# Nanobody design against a Desulfuribacillus spore coat protein

Target, a spore coat protein from Desulfuribacillus (possibly one domain of it): MNKVSWLKDVLENKVYRQTFFNNVMVKMTNPEARQFFAQMRDDEMRQIIILQQKIDTYTKAKNPVNISPFR

Starting nanobody, numbered sequentially along the chain: QVQLQESGGGLVQAGDSLRLSCAASGRIFSDNVAGWFRQAPGKEREFVAASWSRTGYADSVKGRFTISRNNAKNTVYLQMNSLKPEDTAVYYCVAFIADYYLFRELGGKYEYWGQGTQVTVSS

Here is the predicted structure of the unmutated complex.
Amino acid sequence: MNKVSWLKDVLENKVYRQTFFNNVMVKMTNPEARQFFAQMRDDEMRQIIILQQKIDTYTKAKNPVNISPFR
Amino acid sequence: QVQLQESGGGLVQAGDSLRLSCAASGRIFSDNVAGWFRQAPGKEREFVAASWSRTGYADSVKGRFTISRNNAKNTVYLQMNSLKPEDTAVYYCVAFIADYYLFRELGGKYEYWGQGTQVTVSS
């Protein structure tokens, strides 16, 4: 099965989750609730950055530059 | 679909303890935020506690209340110690859907609330 596709599905879930935590956080009036959801958002963002780098590495390895001898 | 059912409320004396439970009709809590809110008569619904990879509490309950969960039983708990008359409220269990695929399966609804359980603390 396609590993890059699976990794992109995982990435999609994390991007949703980061956005979700931010959206819930902005609705909260209680400072402790806002801090809870903001921390969860920030944790997710760090994981997204790592996963995106991993996907980029796999994409380069699977799709090397196509070089025509007649360029 | 998703249904949440609170239990464990009642009438108690100041200084007493209560444990609230919230059972879900599906495997909802293992990958999603579990929370407790409360509403006293004439007041806005206020945050009490939430649990995901971390836990958070309102200042008014820190050190007295503890949120916990048993994902195998699809249940979340609120242990309430040293209860005060000011804790009198209807307590609501909530699930916030933090999993994208479940969010899509549920038609884009991302928060589910129980019916509430009454906690009354007399002096």

All structures and effects on binding described here are computed estimates, and none has been tested experimentally.

## Round 1: Ala50Ser/Tyr57Leu

Were the binder to take on Ala50Ser/Tyr57Leu, the predicted result would be weaker binding. In CDR2, Ala50 rests against target Phe36, while Tyr57 only grazes target Glu32. The variant cannot be placed reliably on the target. A hydroxyl may suit the aromatic surface poorly, but the two changes are not separated.

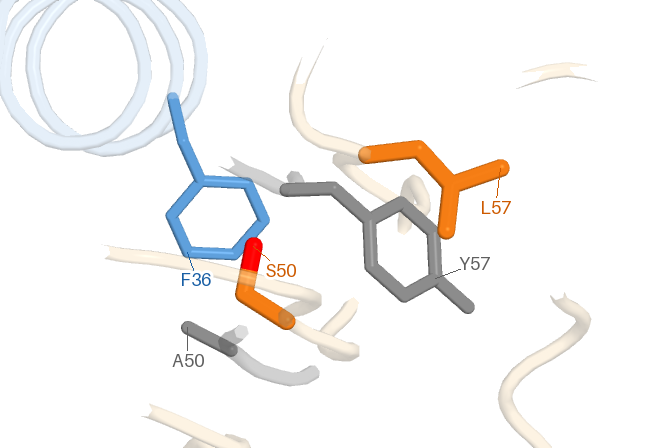
Ala50Ser/Tyr57Leu near target Phe36, with old side chains in gray, new ones in orange and the target in blue. These views use one predicted model apiece and draw its polar contacts as dashes; the text goes by what most predictions agree on, which may be fewer bonds.

## Round 2: Phe103Leu

Phe103Leu makes no real difference to predicted complex formation. This CDR3 position lies against target Tyr16 with either side chain, so the contact does not seem to need an aromatic ring. The starting design remains the baseline.

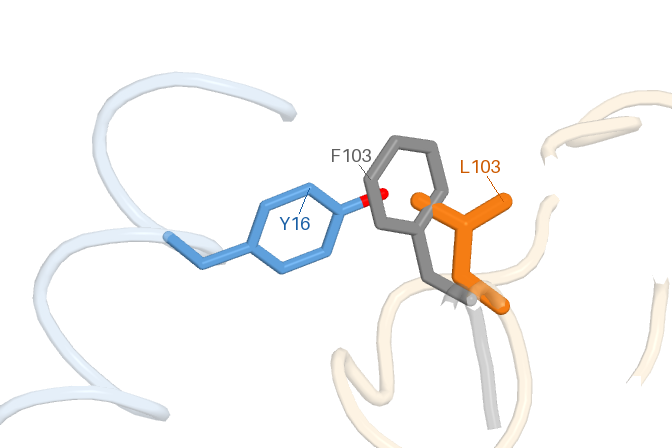
Phe103Leu beside target Tyr16.

## Round 3: Val33Glu/Ala98Ser

Here Val33Glu/Ala98Ser lowers predicted binding and is dropped. Val33 in CDR1 meets target Phe21, Phe36 and Phe37, and Ala98 in CDR3 meets target Arg17, Phe20 and Phe21. No dependable model of the variant complex emerges. Both changes bring polar groups to a largely nonpolar patch, where shedding water is probably costly, though neither can be blamed alone.

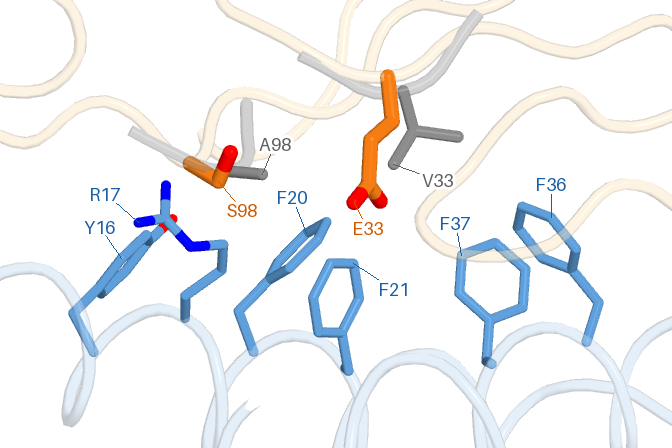
Val33Glu/Ala98Ser laid onto the baseline pose, with target Arg17, Phe20, Phe21, Phe36 and Phe37.

## Round 4: Tyr57Arg

The Tyr57Arg variant is predicted to bind about as well as the baseline, which stays. Binder Tyr57 skims target Glu32. Arginine could in principle pair with that acid, but it makes no lasting contact with the target.

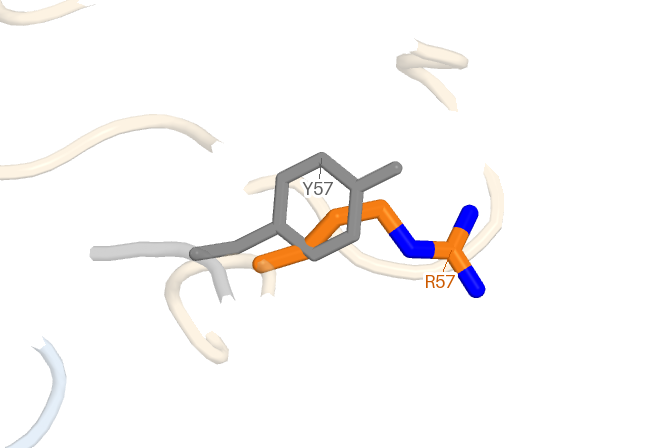
Tyr57Arg, with no target residue near enough to draw.

## Round 5: Tyr101Asn

Following Tyr101Asn, modelled binding is essentially unaltered. Tyr101 in CDR3 hydrogen-bonds to the backbone of target Asp9 and leans on Asn13, whereas the shorter asparagine only brushes Asn13. The tyrosine stays, although its contacts appear to contribute little.

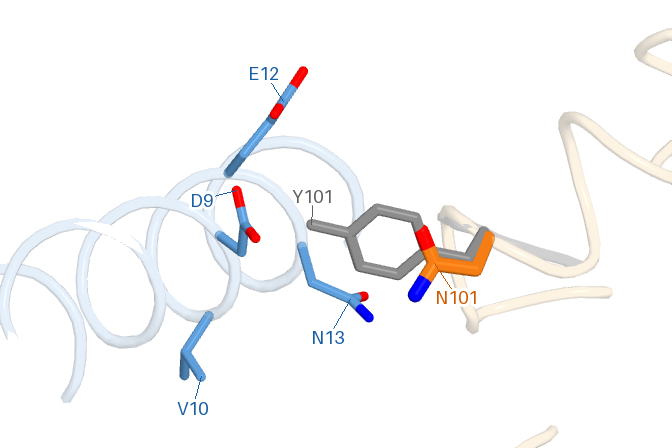
Tyr101Asn with target Asp9, Val10, Glu12 and Asn13.

## Round 6: Tyr57His

Were the binder to adopt Tyr57His, little change in binding would be expected. Histidine makes the same glancing contact with target Glu32 as tyrosine, consistent with a tolerant position at the rim of the interface. The baseline is unchanged.

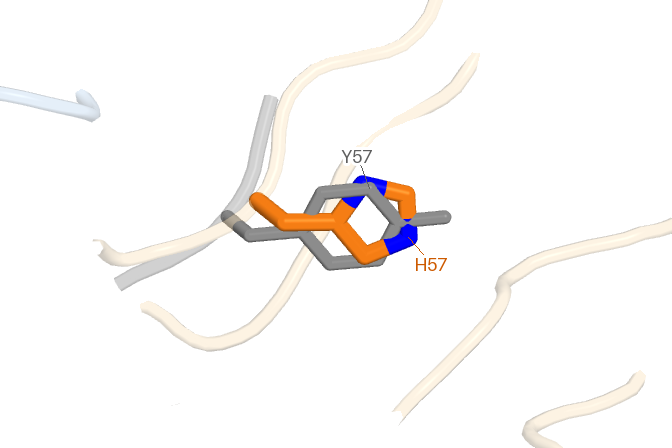
Tyr57His, with no target residue within drawing range.

## Round 7: Glu111Asp

Glu111Asp has no appreciable consequence for computed complex formation and is not kept. Glu111 in CDR3 only just reaches target Lys27. Aspartate keeps the charge on a shorter side chain and loses that touch, which suggests the pairing matters little.

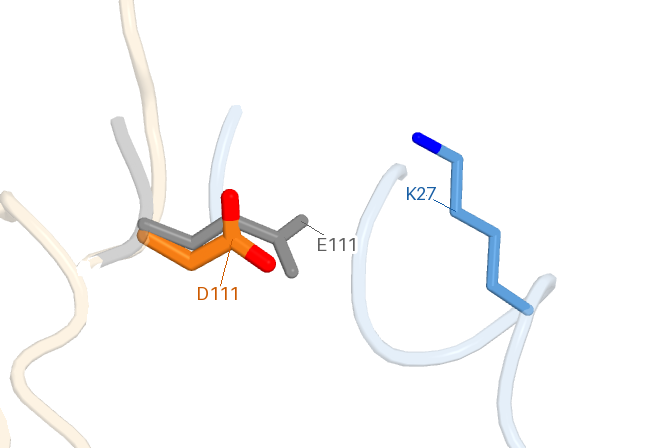
Glu111Asp near target Lys27.

## Round 8: Phe96Arg/Tyr110Trp

Here Phe96Arg/Tyr110Trp sharply lowers predicted binding and is discarded. In CDR3, Phe96 sits against target Phe20, Val24 and Phe37, while Tyr110 covers target Phe20 and Val24 and hydrogen-bonds to Lys27. The variant has no trustworthy bound arrangement. Placing a charge in this hydrophobic cluster is a plausible cause, but the bulkier tryptophan may contribute.

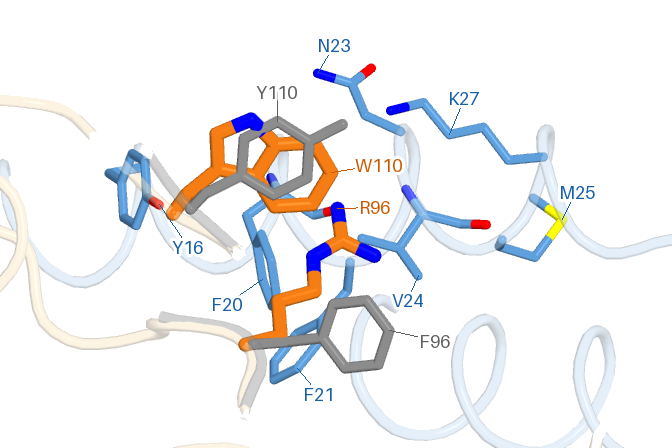
Phe96Arg/Tyr110Trp laid onto the baseline pose, with target residues including Phe20, Val24 and Lys27.

## Round 9: Ala58Leu

The Ala58Leu variant is predicted to bind better and becomes the baseline. At this CDR2 position, alanine and the larger leucine both make only marginal contact with target Glu32. The contacts do not explain the gain.

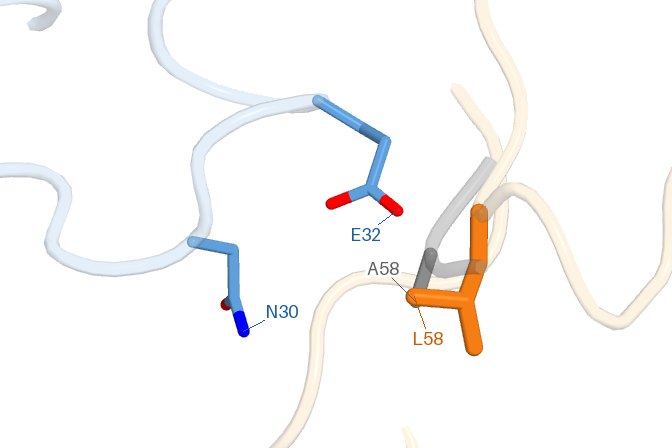
Ala58Leu near target Asn30 and Glu32.

## Round 10: Arg54Phe/Phe96Gly

Following Arg54Phe/Phe96Gly, modelled binding is greatly reduced, so the baseline stands. Arg54 in CDR2 lies along target Gln39 and Met40 and forms a salt bridge with Asp43, despite the nearby positive charge of Arg46. Phenylalanine cannot make that bridge, and glycine removes the binder ring that faces target Phe20, Val24 and Phe37. The variant's placement is uncertain, and either loss could be responsible.

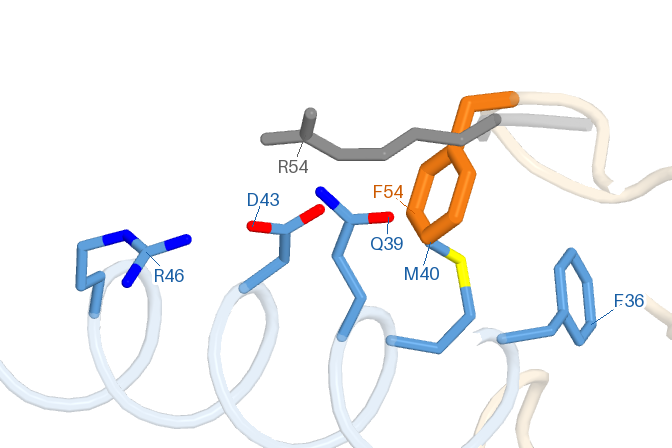
Arg54Phe laid onto the baseline pose, with target Phe36, Gln39, Met40, Asp43 and Arg46.

## Round 11: Phe96Ile

Were the binder to take on Phe96Ile, the expected result would be a loss in binding strength. Isoleucine still reaches target Phe20 and Phe37 but no longer Val24. This isolated change suggests that hydrophobicity alone is not enough here, and that the larger, flat ring fits better. Phe96 stays.

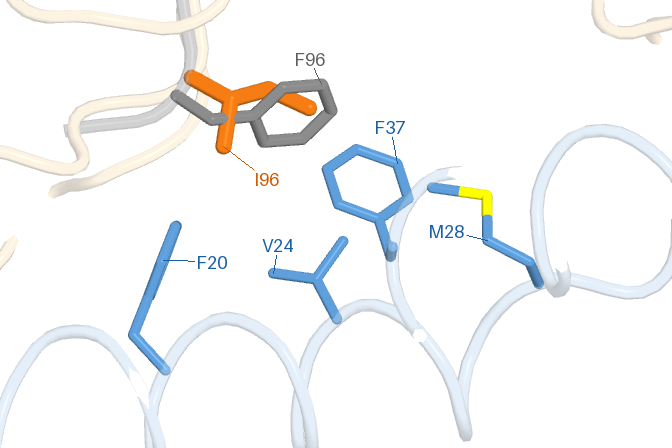
Phe96Ile among target Phe20, Val24, Met28 and Phe37.

## Round 12: Tyr57Ile/Tyr110Leu

Tyr57Ile/Tyr110Leu makes little difference to predicted complex formation and is not carried forward. Binder Ile57 still grazes target Glu32. Leu110 keeps target Phe20 but gives up Val24 and the hydrogen bond to Lys27, while binder Ala98 gains a backbone hydrogen bond to target Arg17. The extra contacts of Tyr110 seem either dispensable or compensated.

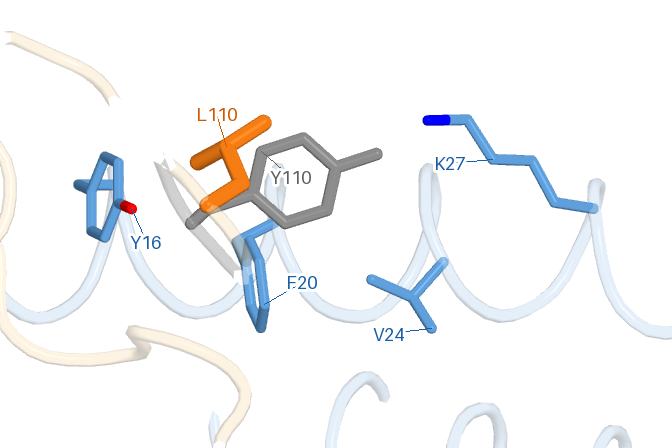
Tyr110Leu with target Tyr16, Phe20, Val24 and Lys27.

## Round 13: Tyr57Asn/Tyr100Trp

Here Tyr57Asn/Tyr100Trp lowers computed binding and is set aside. Asn57 has no stable target contact. In CDR3, Trp100 still lies on target Glu12, Asn13 and Tyr16, but the backbone hydrogen bond to Asn13 disappears.

The binder also shifts: its Val33 trades target Phe21 and Phe36 for Phe20, its Phe47 trades target Glu32 for Met28, and its Trp52 picks up target Phe36. The larger indole may push it out of register, though the change at position 57 cannot be excluded.

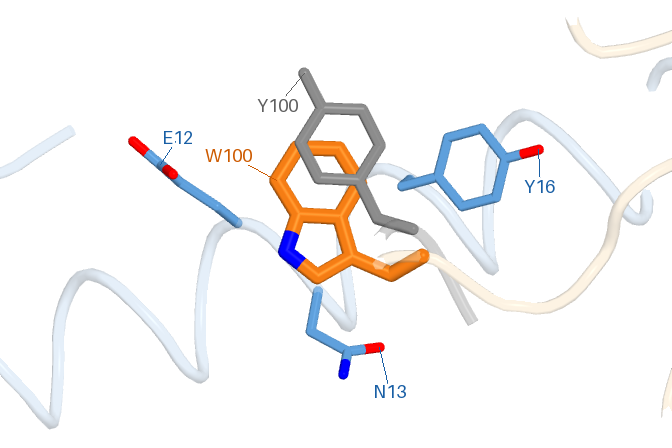
Tyr100Trp against target Glu12, Asn13 and Tyr16.

## Round 14: Leu58Arg/Tyr100Leu

Following Leu58Arg/Tyr100Leu, predicted binding is enhanced, and both changes enter the baseline. Arg58 lightly touches target Asn30 as well as Glu32. Leu100 preserves the contacts with target Glu12, Asn13 and Tyr16, including the backbone hydrogen bond to Asn13.

Elsewhere, binder Arg104 gains a salt bridge with target Glu12 and binder Ala98 a backbone hydrogen bond to target Arg17, while binder Asp59 loses one to target Glu32. The smaller leucine may let CDR3 settle more closely, but the gain belongs to the pair.

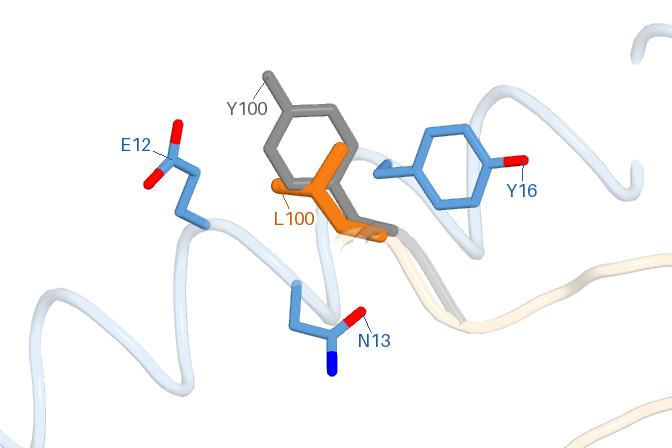
Tyr100Leu against target Glu12, Asn13 and Tyr16.

## Round 15: Ala50Ile/Ala98Phe

The Ala50Ile/Ala98Phe variant is predicted to bind far worse, so both alanines stay. Binder Ala50 already touches target Phe36, and binder Ala98 fits against target Arg17, Phe20 and Phe21. With the larger side chains, no convincing complex is found. One or both sites probably lack room, even for hydrophobic groups.

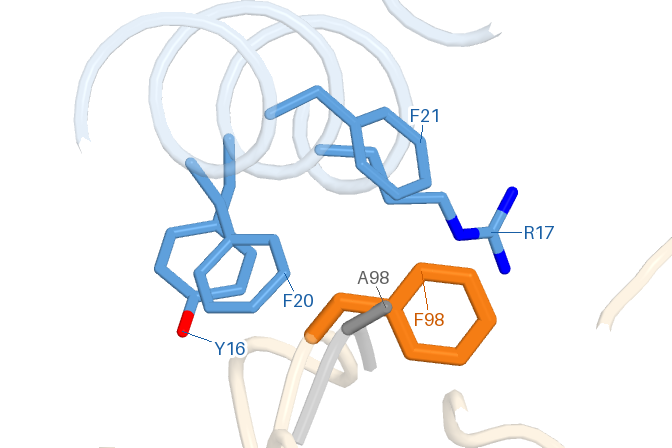
Ala98Phe with target Tyr16, Arg17, Phe20 and Phe21.

## Round 16: Trp52Phe/Tyr110Val

Trp52Phe/Tyr110Val brings a gain in predicted complex formation and becomes the baseline. In CDR2, Phe52 covers target Arg17, Phe21 and Met40, as tryptophan does. Val110 keeps target Phe20 but loses the hydrogen bond to Lys27, and binder Asp99 gains a salt bridge with target Arg17. A smaller ring at position 52 may free that arginine to pair, although neither change is tested alone.

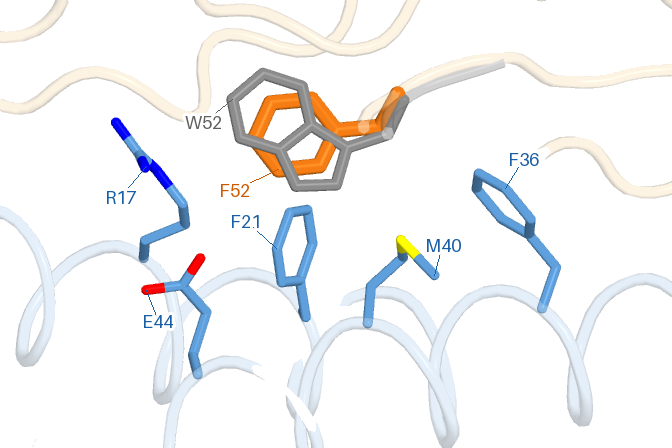
Trp52Phe with target Arg17, Phe21, Phe36, Met40 and Glu44.

## Round 17: Asp99Asn/Phe103Gln

Here Asp99Asn/Phe103Gln keeps predicted binding roughly steady and is not adopted. Neutral Asn99 loses the hydrogen bond to target Asn13 and the salt bridge with Arg17, merely brushing Asn13 and Tyr16. Gln103 still rests on target Tyr16. Binder Asp31 now pairs with target Arg17, which may offset the lost bridge.

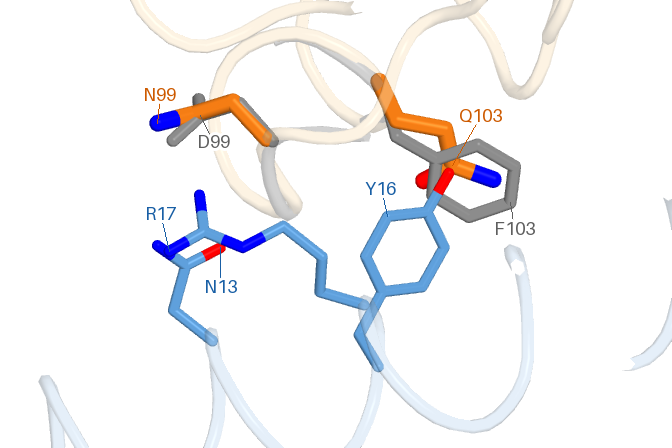
Asp99Asn/Phe103Gln with target Asn13, Tyr16 and Arg17.

## The final design

The best design carries Trp52Phe/Ala58Arg/Tyr100Leu/Tyr110Val and is predicted to bind far better than the start, with a confidently modelled interface.

Final sequence: QVQLQESGGGLVQAGDSLRLSCAASGRIFSDNVAGWFRQAPGKEREFVAASFSRTGYRDSVKGRFTISRNNAKNTVYLQMNSLKPEDTAVYYCVAFIADLYLFRELGGKVEYWGQGTQVTVSS

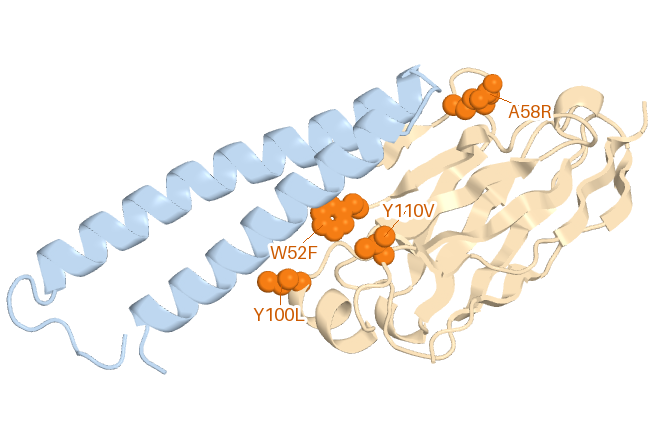
The final complex, with the target in pale blue, the binder in pale orange and side chains that differ from the start as orange spheres.

## What this target wants from a binder

The predictions favor a closely fitted nonpolar surface over the target's helical cluster of Phe20, Phe21, Phe36 and Phe37. The binder supplies it with Val33, small alanines at 50 and 98, and aromatic rings at 52 and 96. Evidence is most direct for Phe96, where even isoleucine falls short. Framework Phe37 and Phe47 extend the surface over target Met28, Asn30, Glu32 and Ala33.

Around this core, the models favor moderately sized hydrophobic side chains at binder positions 100 and 110, together with complementary charges: Arg54 for target Asp43, Arg104 for target Glu12, and an aspartate for target Arg17. Binder positions 57, 101, 103 and 111 appear tolerant, while the benefit of replacing Ala58 remains unexplained.

The changes to avoid, judging mostly from paired changes, are polar or charged groups in the core, bulk in place of the two alanines, loss of the ring at 96 and tryptophan at 100.